A minibinder for a gamma-glutamylcyclotransferase family protein

The surface this binder covers includes a helix with both nonpolar and charged side chains, the strands beside it, and several nearby loops. It belongs to a gamma-glutamylcyclotransferase family protein from Chromatiales. The binder, 77 residues long, meets it with its second and third helices and its tail.

Target sequence: MPLKQRVFVYGTLRAGGSNHRLLTAGRCLGTHWTEPRYTMLDCGAYPGVVMGGTHAIHGEVYQVTPRIMAQLDRLEDYPRSYDRSLLETPWGGAWIYIFRPGAMCLPTIPGGDWMRRR

Starting binder: LREQLAALLAQMSPDQLKQVRSFVAMLLIDNGGTLTDDDYAFMIEYAAVLLELGAEEAAEEARSGGKSSRRRRPPRQ

Predicted structure:
Amino acid sequence: MPLKQRVFVYGTLRAGGSNHRLLTAGRCLGTHWTEPRYTMLDCGAYPGVVMGGTHAIHGEVYQVTPRIMAQLDRLEDYPRSYDRSLLETPWGGAWIYIFRPGAMCLPTIPGGDWMRRR
Amino acid sequence: LREQLAALLAQMSPDQLKQVRSFVAMLLIDNGGTLTDDDYAFMIEYAAVLLELGAEEAAEEARSGGKSSRRRRPPRQ
Repeated sequence: MPLKQRVFVYGTLRAGGSNHRLLTAGRCLGTHWTEPRYTMLDCGAYPGVVMGGTHAIHGEVYQVTPRIMAQLDRLEDYPRSYDRSLLETPWGGAWIYIFRPGAMCLPTIPGGDWMRRR
Repeated sequence: LREQLAALLAQMSPDQLKQVRSFVAMLLIDNGGTLTDDDYAFMIEYAAVLLELGAEEAAEEARSGGKSSRRRRPPRQ
């Protein structure tokens, strides 16, 4: 199937992360730092990125098949637990999953890099 | 390809329709508002997989006693 859509992943979907296997049929385009207009939250076992704030977010951009995109939407419980927004990358526009924390008060990860949060 | 997509959309819940609709914004940005045959093919396969996954989820809920809120959630990003 043609690889038509791009997704920016910043947490457990990244290479080495617990959910990365969902992207094995996709094509990694490279790593990327977003503009510094987000906040990365520490949800314990996974991060959540929200709009607003001053964090640049480090992640990876993948081209994905329709099946991969549907599986990611199921993983993220889109549009309930996460929303999606578009961001520009060197390879074009890509989806970023935006966490919906509700009333929760979660710690931040100011470095914006889940894999190096320590 | 339009008729095939329309038939799939007719089977969808409001949440599933929102999921399919989300790609229109990105396609409009990339293509200047024109949908190609490849765009329709992507949406058709995406919609079919959404219906498949939705049916699997409903079957799991029926086996677990039909509770409206999920007792098991998949890992998040």

All structures and binding outcomes here are computer predictions, with nothing measured in the lab. Each design makes its replacements in the best design so far, beginning with the starting binder, and only improvements are kept.

Design 1. With L5->F in place, predicted binding is weaker than for the starting binder. Neither side chain makes steady contact with the target from this spot in helix 1, yet binder Q19, S22 and F23 lose contacts with target Y78, R84 and Q5, respectively. The larger ring may disturb how the binder's helices fit together.

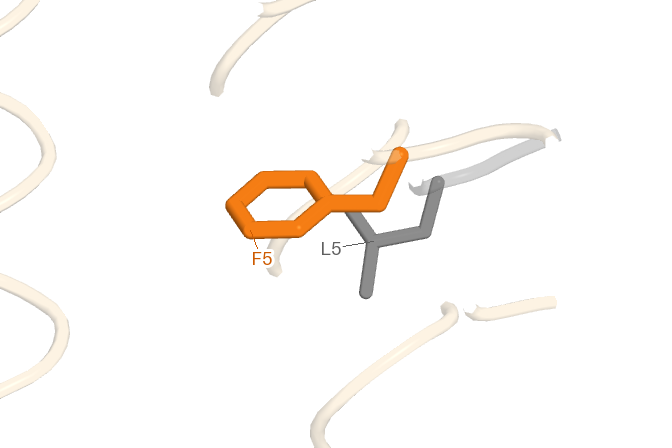
L5->F, with the old side chain gray and the new one orange; target residues, blue in close-ups, are too distant to appear here. Dashes in these pictures mark polar contacts in a single prediction; a bond that most other predictions lack is treated as absent in the text.

Design 2. E56->D makes no real difference to predicted binding. This helix 3 position keeps its negative charge and has no steady target partner before or after. A salt bridge from binder R73 to target D77 disappears at no apparent cost.

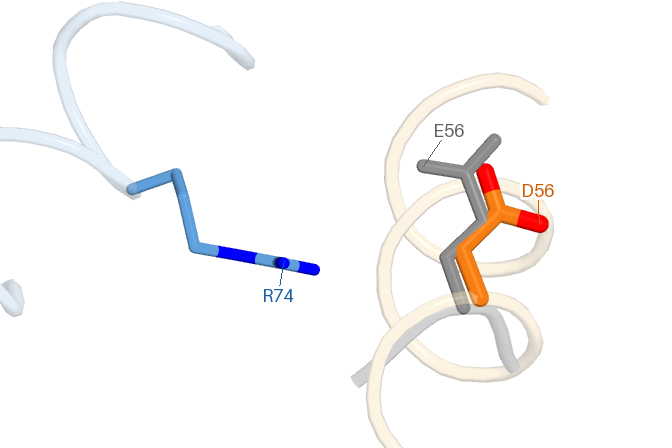
E56->D beside target R74.

Design 3. According to the prediction, Y46->L makes the binder worse at holding the target. The tyrosine, in helix 3, rests against target M69 and A70 and hydrogen bonds to target D73. Leucine trades these for contact with target P66, while binder V49 loses touch with target A70. A poorer fit along the target helix is a possible cause.

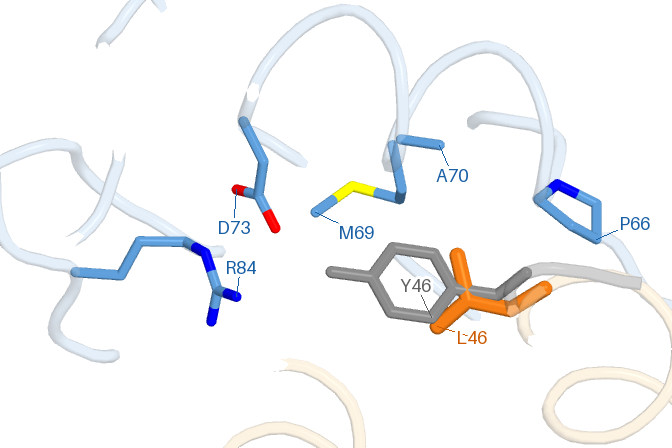
Y46->L with target P66, M69, A70, D73 and R84.

Design 4. The binder bearing E57->D and R76->P is predicted to perform like the best design so far. In helix 3, the new aspartate forms a salt bridge with target R74. In the tail, proline stays against target Y46 but gives up arginine's contact with target Y82 and its hydrogen bonds to target T12, L75 and S81. Gain and loss may cancel, or both may be small.

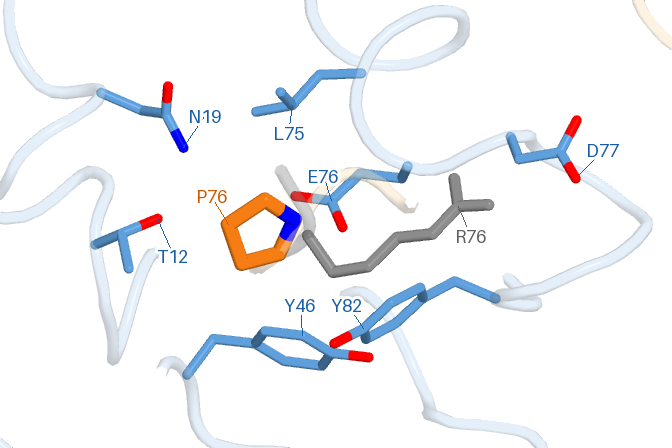
R76->P among target T12, N19, Y46, L75, E76, D77 and Y82.

Design 5. The pair F23->Y and D30->F, both in helix 2, is computed to reduce affinity. Binder F23 lies against target Q5, M69 and W95, of which tyrosine keeps only W95. Position 30 goes from grazing target R6 to leaning on target L86 and G93. The added hydroxyl may fit badly on a largely nonpolar patch, but either replacement could be responsible.

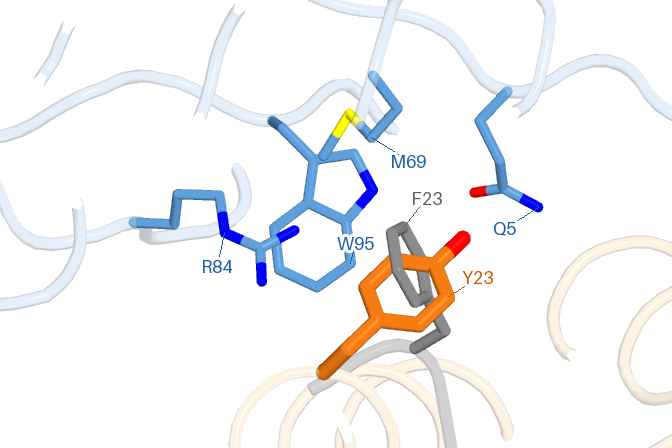
F23->Y with target Q5, M69, R84 and W95.

Design 6. Once Y46->I is made, binding is expected to stay level with the best design so far. Like leucine, isoleucine touches target P66 and lacks tyrosine's hydrogen bond to target D73, so that bond appears dispensable. This time binder S22 gains contact with target W95, and the backbone of binder F23 hydrogen bonds to target Q5. These gains may compensate, though other helix 2 contacts are lost.

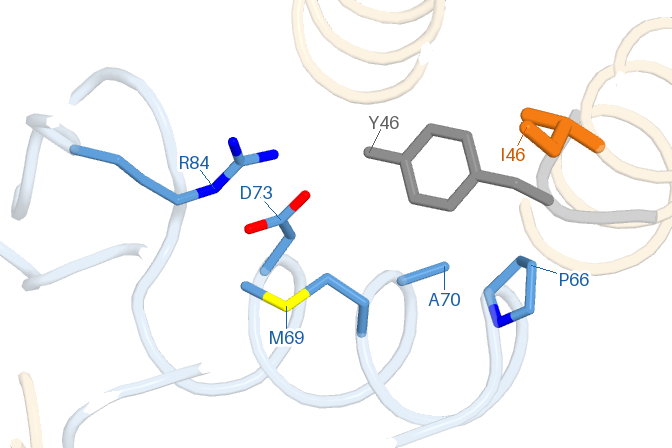
Y46->I with target P66, M69, A70, D73 and R84.

Design 7. With Q11->R and R76->P in place, modelled binding is about the same as for the best design so far. Position 11, in helix 1, has no steady target partner either way. Proline here preserves the backbone hydrogen bond to target T12 and the contacts with target Y46 and Y82, suggesting that the tail can settle without the arginine side chain.

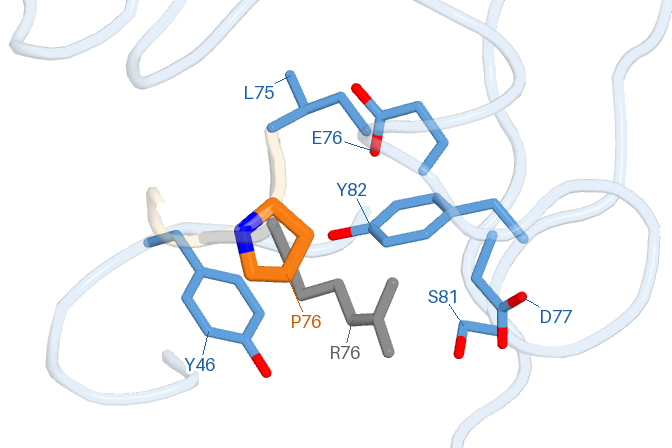
R76->P among target Y46, L75, E76, D77, S81 and Y82.

Design 8. F23->E makes predicted binding weaker. The ring's contacts with target Q5, M69 and W95 vanish, and although glutamate forms a salt bridge with target R84, it also sits near the negative target D73. Binder K18 and Q19 lose their hold on target P79 and Y78. A new charge pair seems a poor exchange for nonpolar packing here.

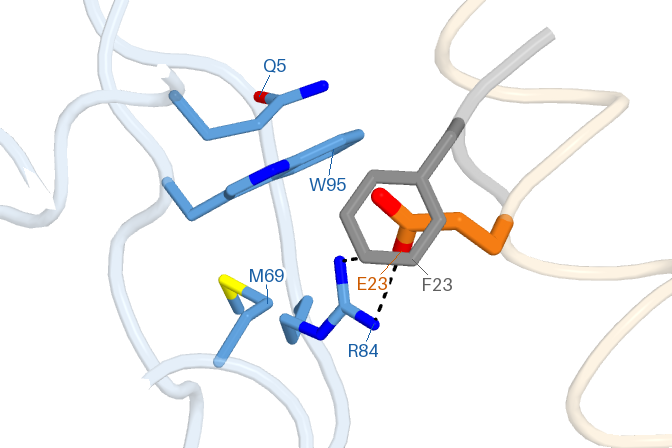
F23->E with target Q5, M69, R84 and W95.

Design 9. According to the prediction, P74->K and R76->H leave the binder no better or worse at holding the target. Lysine gives up proline's contact with target L75 and only brushes target Y46. Histidine keeps arginine's contact with target Y46 and swaps the rest for a hydrogen bond to target N19. Again the tail seems tolerant.

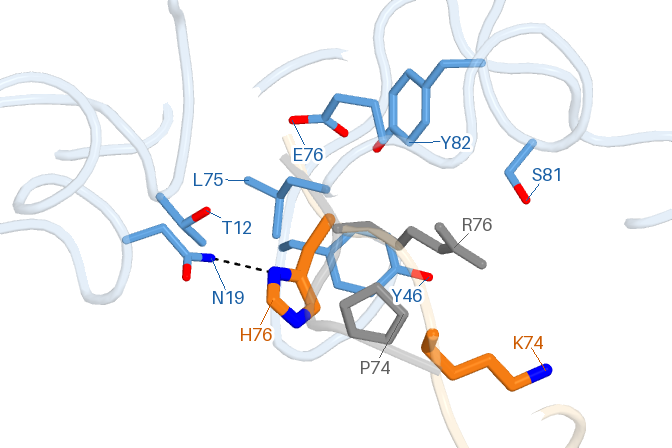
R76->H and P74->K among target T12, N19, Y46, L75, E76, S81 and Y82.

Design 10. The binder bearing V49->I and L53->M performs like the best design so far in the prediction. Both helix 3 positions stay nonpolar and keep their partners, target R67 and A70 for the first and target A70 and R74 for the second. Isoleucine also reaches target P66, while binder L50 slips off target A70. This face apparently accepts modest changes in shape.

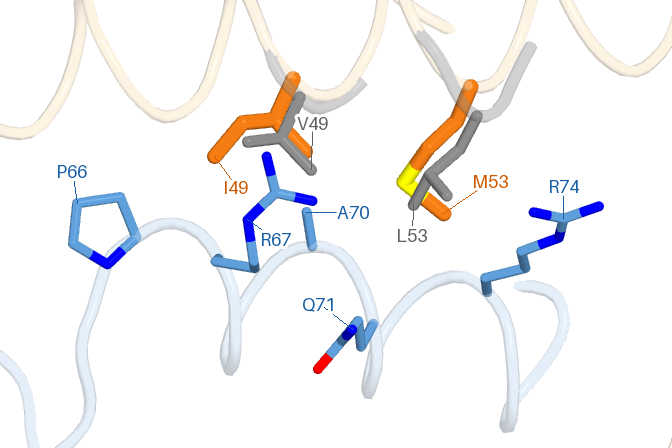
L53->M and V49->I along target P66, R67, A70, Q71 and R74.

Design 11. The combination of M26->L and F42->R is computed to reduce affinity sharply. Beforehand, the helix 2 methionine touches target L86 and W95, and the helix 3 phenylalanine covers target K4, Q5, T65 and P66. Afterward, the binder cannot be placed reliably, so its contacts are unknown. Repulsion between arginine and target K4 is plausible, but losing methionine may matter too.

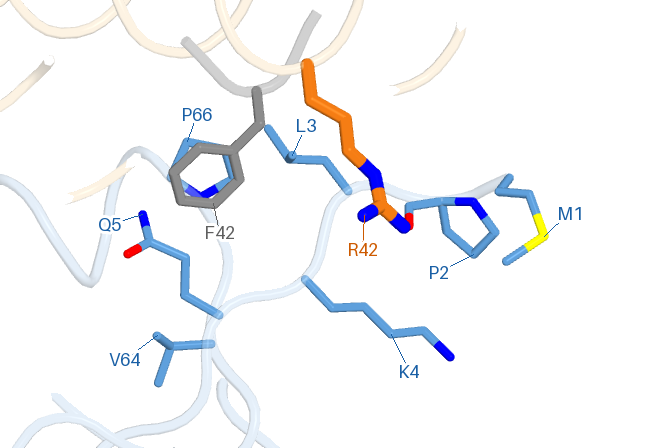
F42->R with target M1, P2, L3, K4, Q5, V64 and P66.

Design 12. Once E52->R is made, binding is expected to decrease relative to the best design so far. The helix 3 glutamate forms a salt bridge with target R67, and arginine puts a positive charge beside that same residue. Turning attraction into repulsion probably explains the drop. Binder S22 and F23 also lose contacts with target R84 and M69.

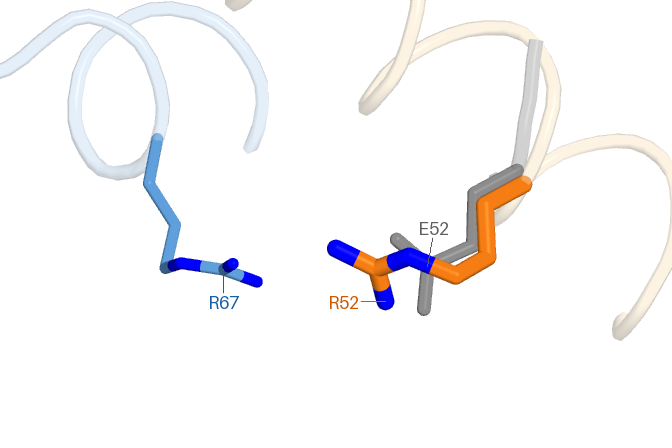
E52->R beside target R67.

Design 13. With Q11->R and R21->G in place, predicted binding is stronger than for the best design so far. Neither position, in helices 1 and 2 respectively, makes steady target contact before or after, so the contacts do not explain the gain. Q11->R was part of a neutral pair in design 7, but neither replacement has been tested alone. Both are carried forward.

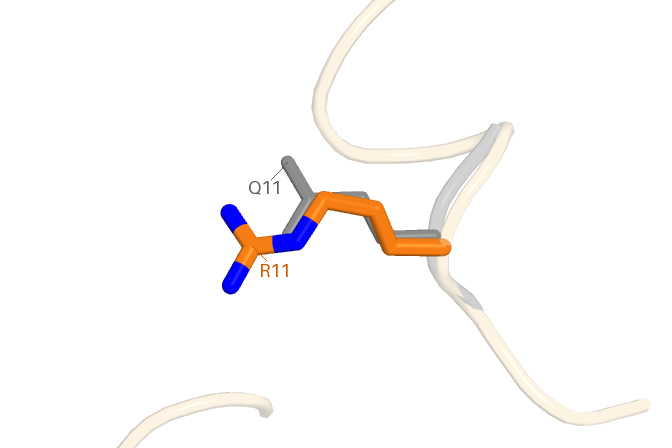
Q11->R, with no target residue near enough to draw.

Design 14. E45->F makes modelled binding weaker than for design 13. The helix 3 glutamate touches target P66, and the ring extends that contact to target M1 and R67. Meanwhile helix 2 rearranges its contacts: binder F23 leaves target M69 and R84, and binder Q19 switches its hydrogen bond from target Y78 to D73. Extra bulk here may compromise the fit elsewhere.

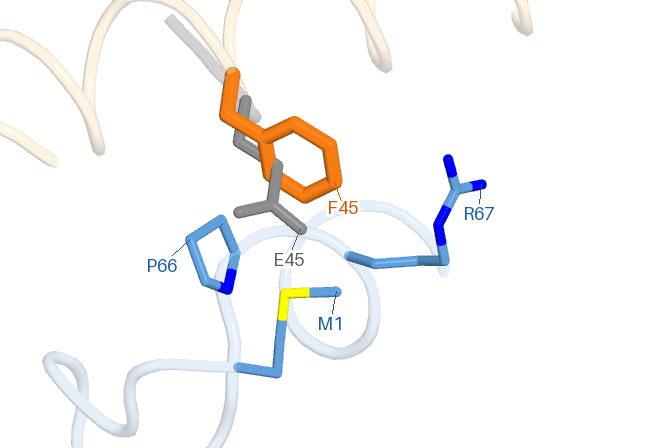
E45->F with target M1, P66 and R67.

Design 15. According to the prediction, D39->W and E57->R make the binder far worse at holding the target. These helix 3 replacements remove an aspartate paired with target K4 and a glutamate at the edge of contact with target R74. No dependable bound arrangement emerges. Losing negative charge opposite a positive surface is a likely cause, though the two replacements cannot be judged separately.

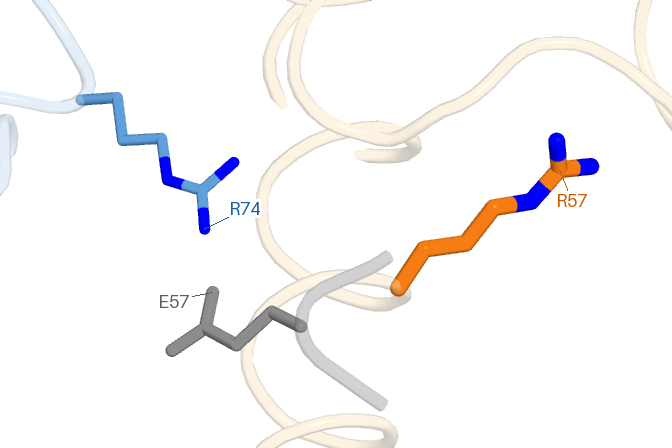
E57->R near target R74, with the variant laid onto the earlier design's pose.

Design 16. The binder bearing F42->S is predicted to outperform the best design so far. Phenylalanine touches target K4, Q5 and P66, whereas serine retains only K4. Binder S22 gains a hydrogen bond to target Y78 and contact with target W95, and the backbone of binder F23 bonds to target Q5, although binder F23 and M26 shed some packing. The smaller side chain may let helix 2 settle differently. This replacement is carried forward.

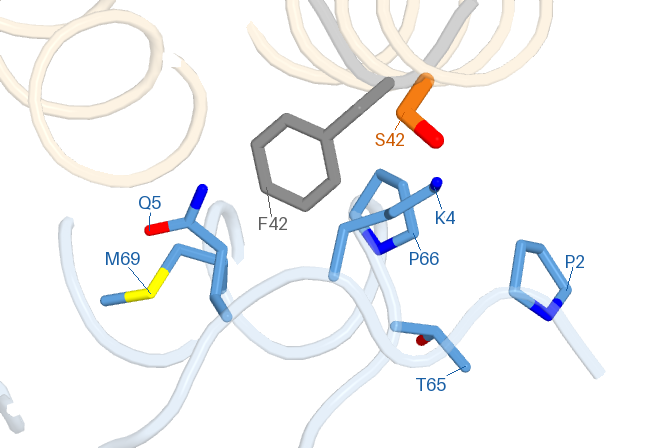
F42->S with target P2, K4, Q5, T65, P66 and M69.

Design 17. The pair E56->R and R76->P is computed to be neutral for affinity relative to design 16. Binder E56 now has a salt bridge to target R74, which arginine forfeits. Proline loses target L75 but keeps target Y46, adding contact with target Y82 and a backbone hydrogen bond to target T12. Either the bridge contributes little or the rearranged tail offsets its loss.

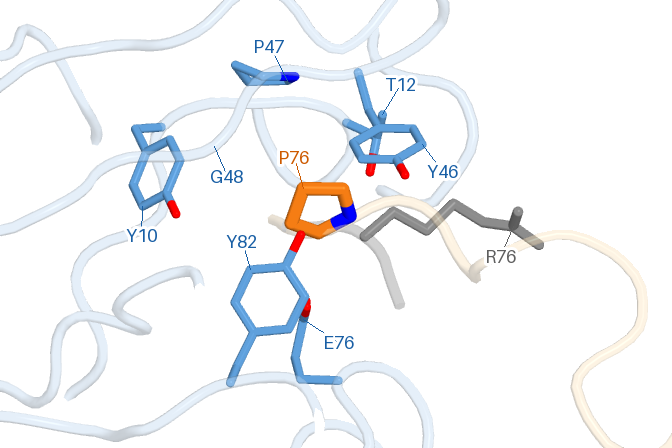
R76->P among target Y10, T12, Y46, P47, G48, E76 and Y82.

Design 18. Once Q19->K and V49->D are made, binding is expected to fall below that of the best design so far. In helix 2, lysine preserves glutamine's contacts with target Y78 and adds others with target D73 and R84. Aspartate forms a salt bridge with target R67 but loses valine's contact with target A70. Placing a charge in that nonpolar contact may cost more than the bridge returns, though the lysine could also contribute.

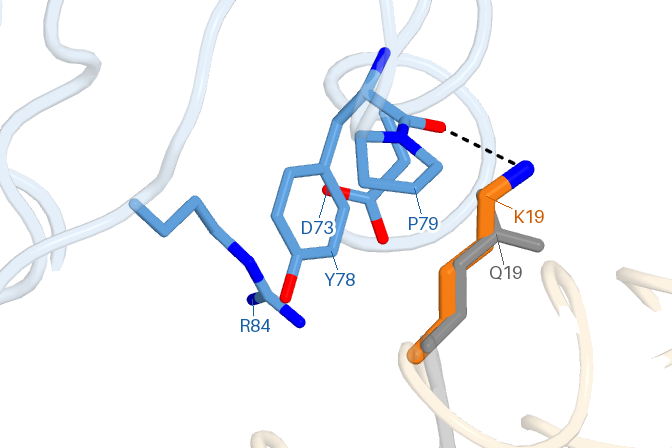
Q19->K with target D73, Y78, P79 and R84.

The best design overall is design 16, which carries Q11->R, R21->G and F42->S. It is predicted to bind far better than the starting binder, and its interface is modelled with confidence.

Final binder: LREQLAALLARMSPDQLKQVGSFVAMLLIDNGGTLTDDDYASMIEYAAVLLELGAEEAAEEARSGGKSSRRRRPPRQ

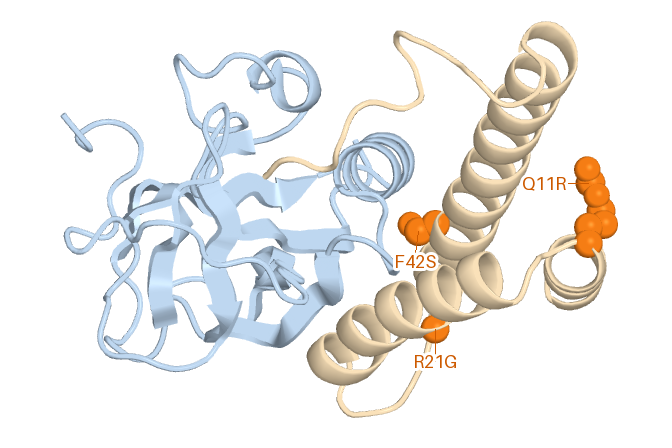
The whole final complex, with the target pale blue, the binder pale orange and the side chains that differ from the start as orange spheres.

What does this target want from a binder? The predictions favor a nonpolar center. On binder helix 2, F23 meets target Q5, P66 and M69, and M26 lies against the strands around target W95. Beside them, the polar binder residues Q19 and S22 hydrogen bond to target Y78. On binder helix 3, Y46, V49, L50 and L53 gather around target A70. Tyrosine or isoleucine serves at binder position 46, where leucine fares worse, and positions 49 and 53 accept similar nonpolar side chains.

Around that center, the predictions favor acidic residues facing the target's positive ones, most clearly binder E52 opposite target R67, and probably binder D39 opposite target K4. They prefer a small serine to phenylalanine at binder position 42, and they favor binder R11 and G21 together, for reasons the contacts leave open. Tail positions 74 and 76 appear permissive. They disfavor a negative charge at binder position 23, a positive one at 52, and phenylalanine at 5 or 45. On this surface, an added contact or salt bridge is best judged together with what it displaces.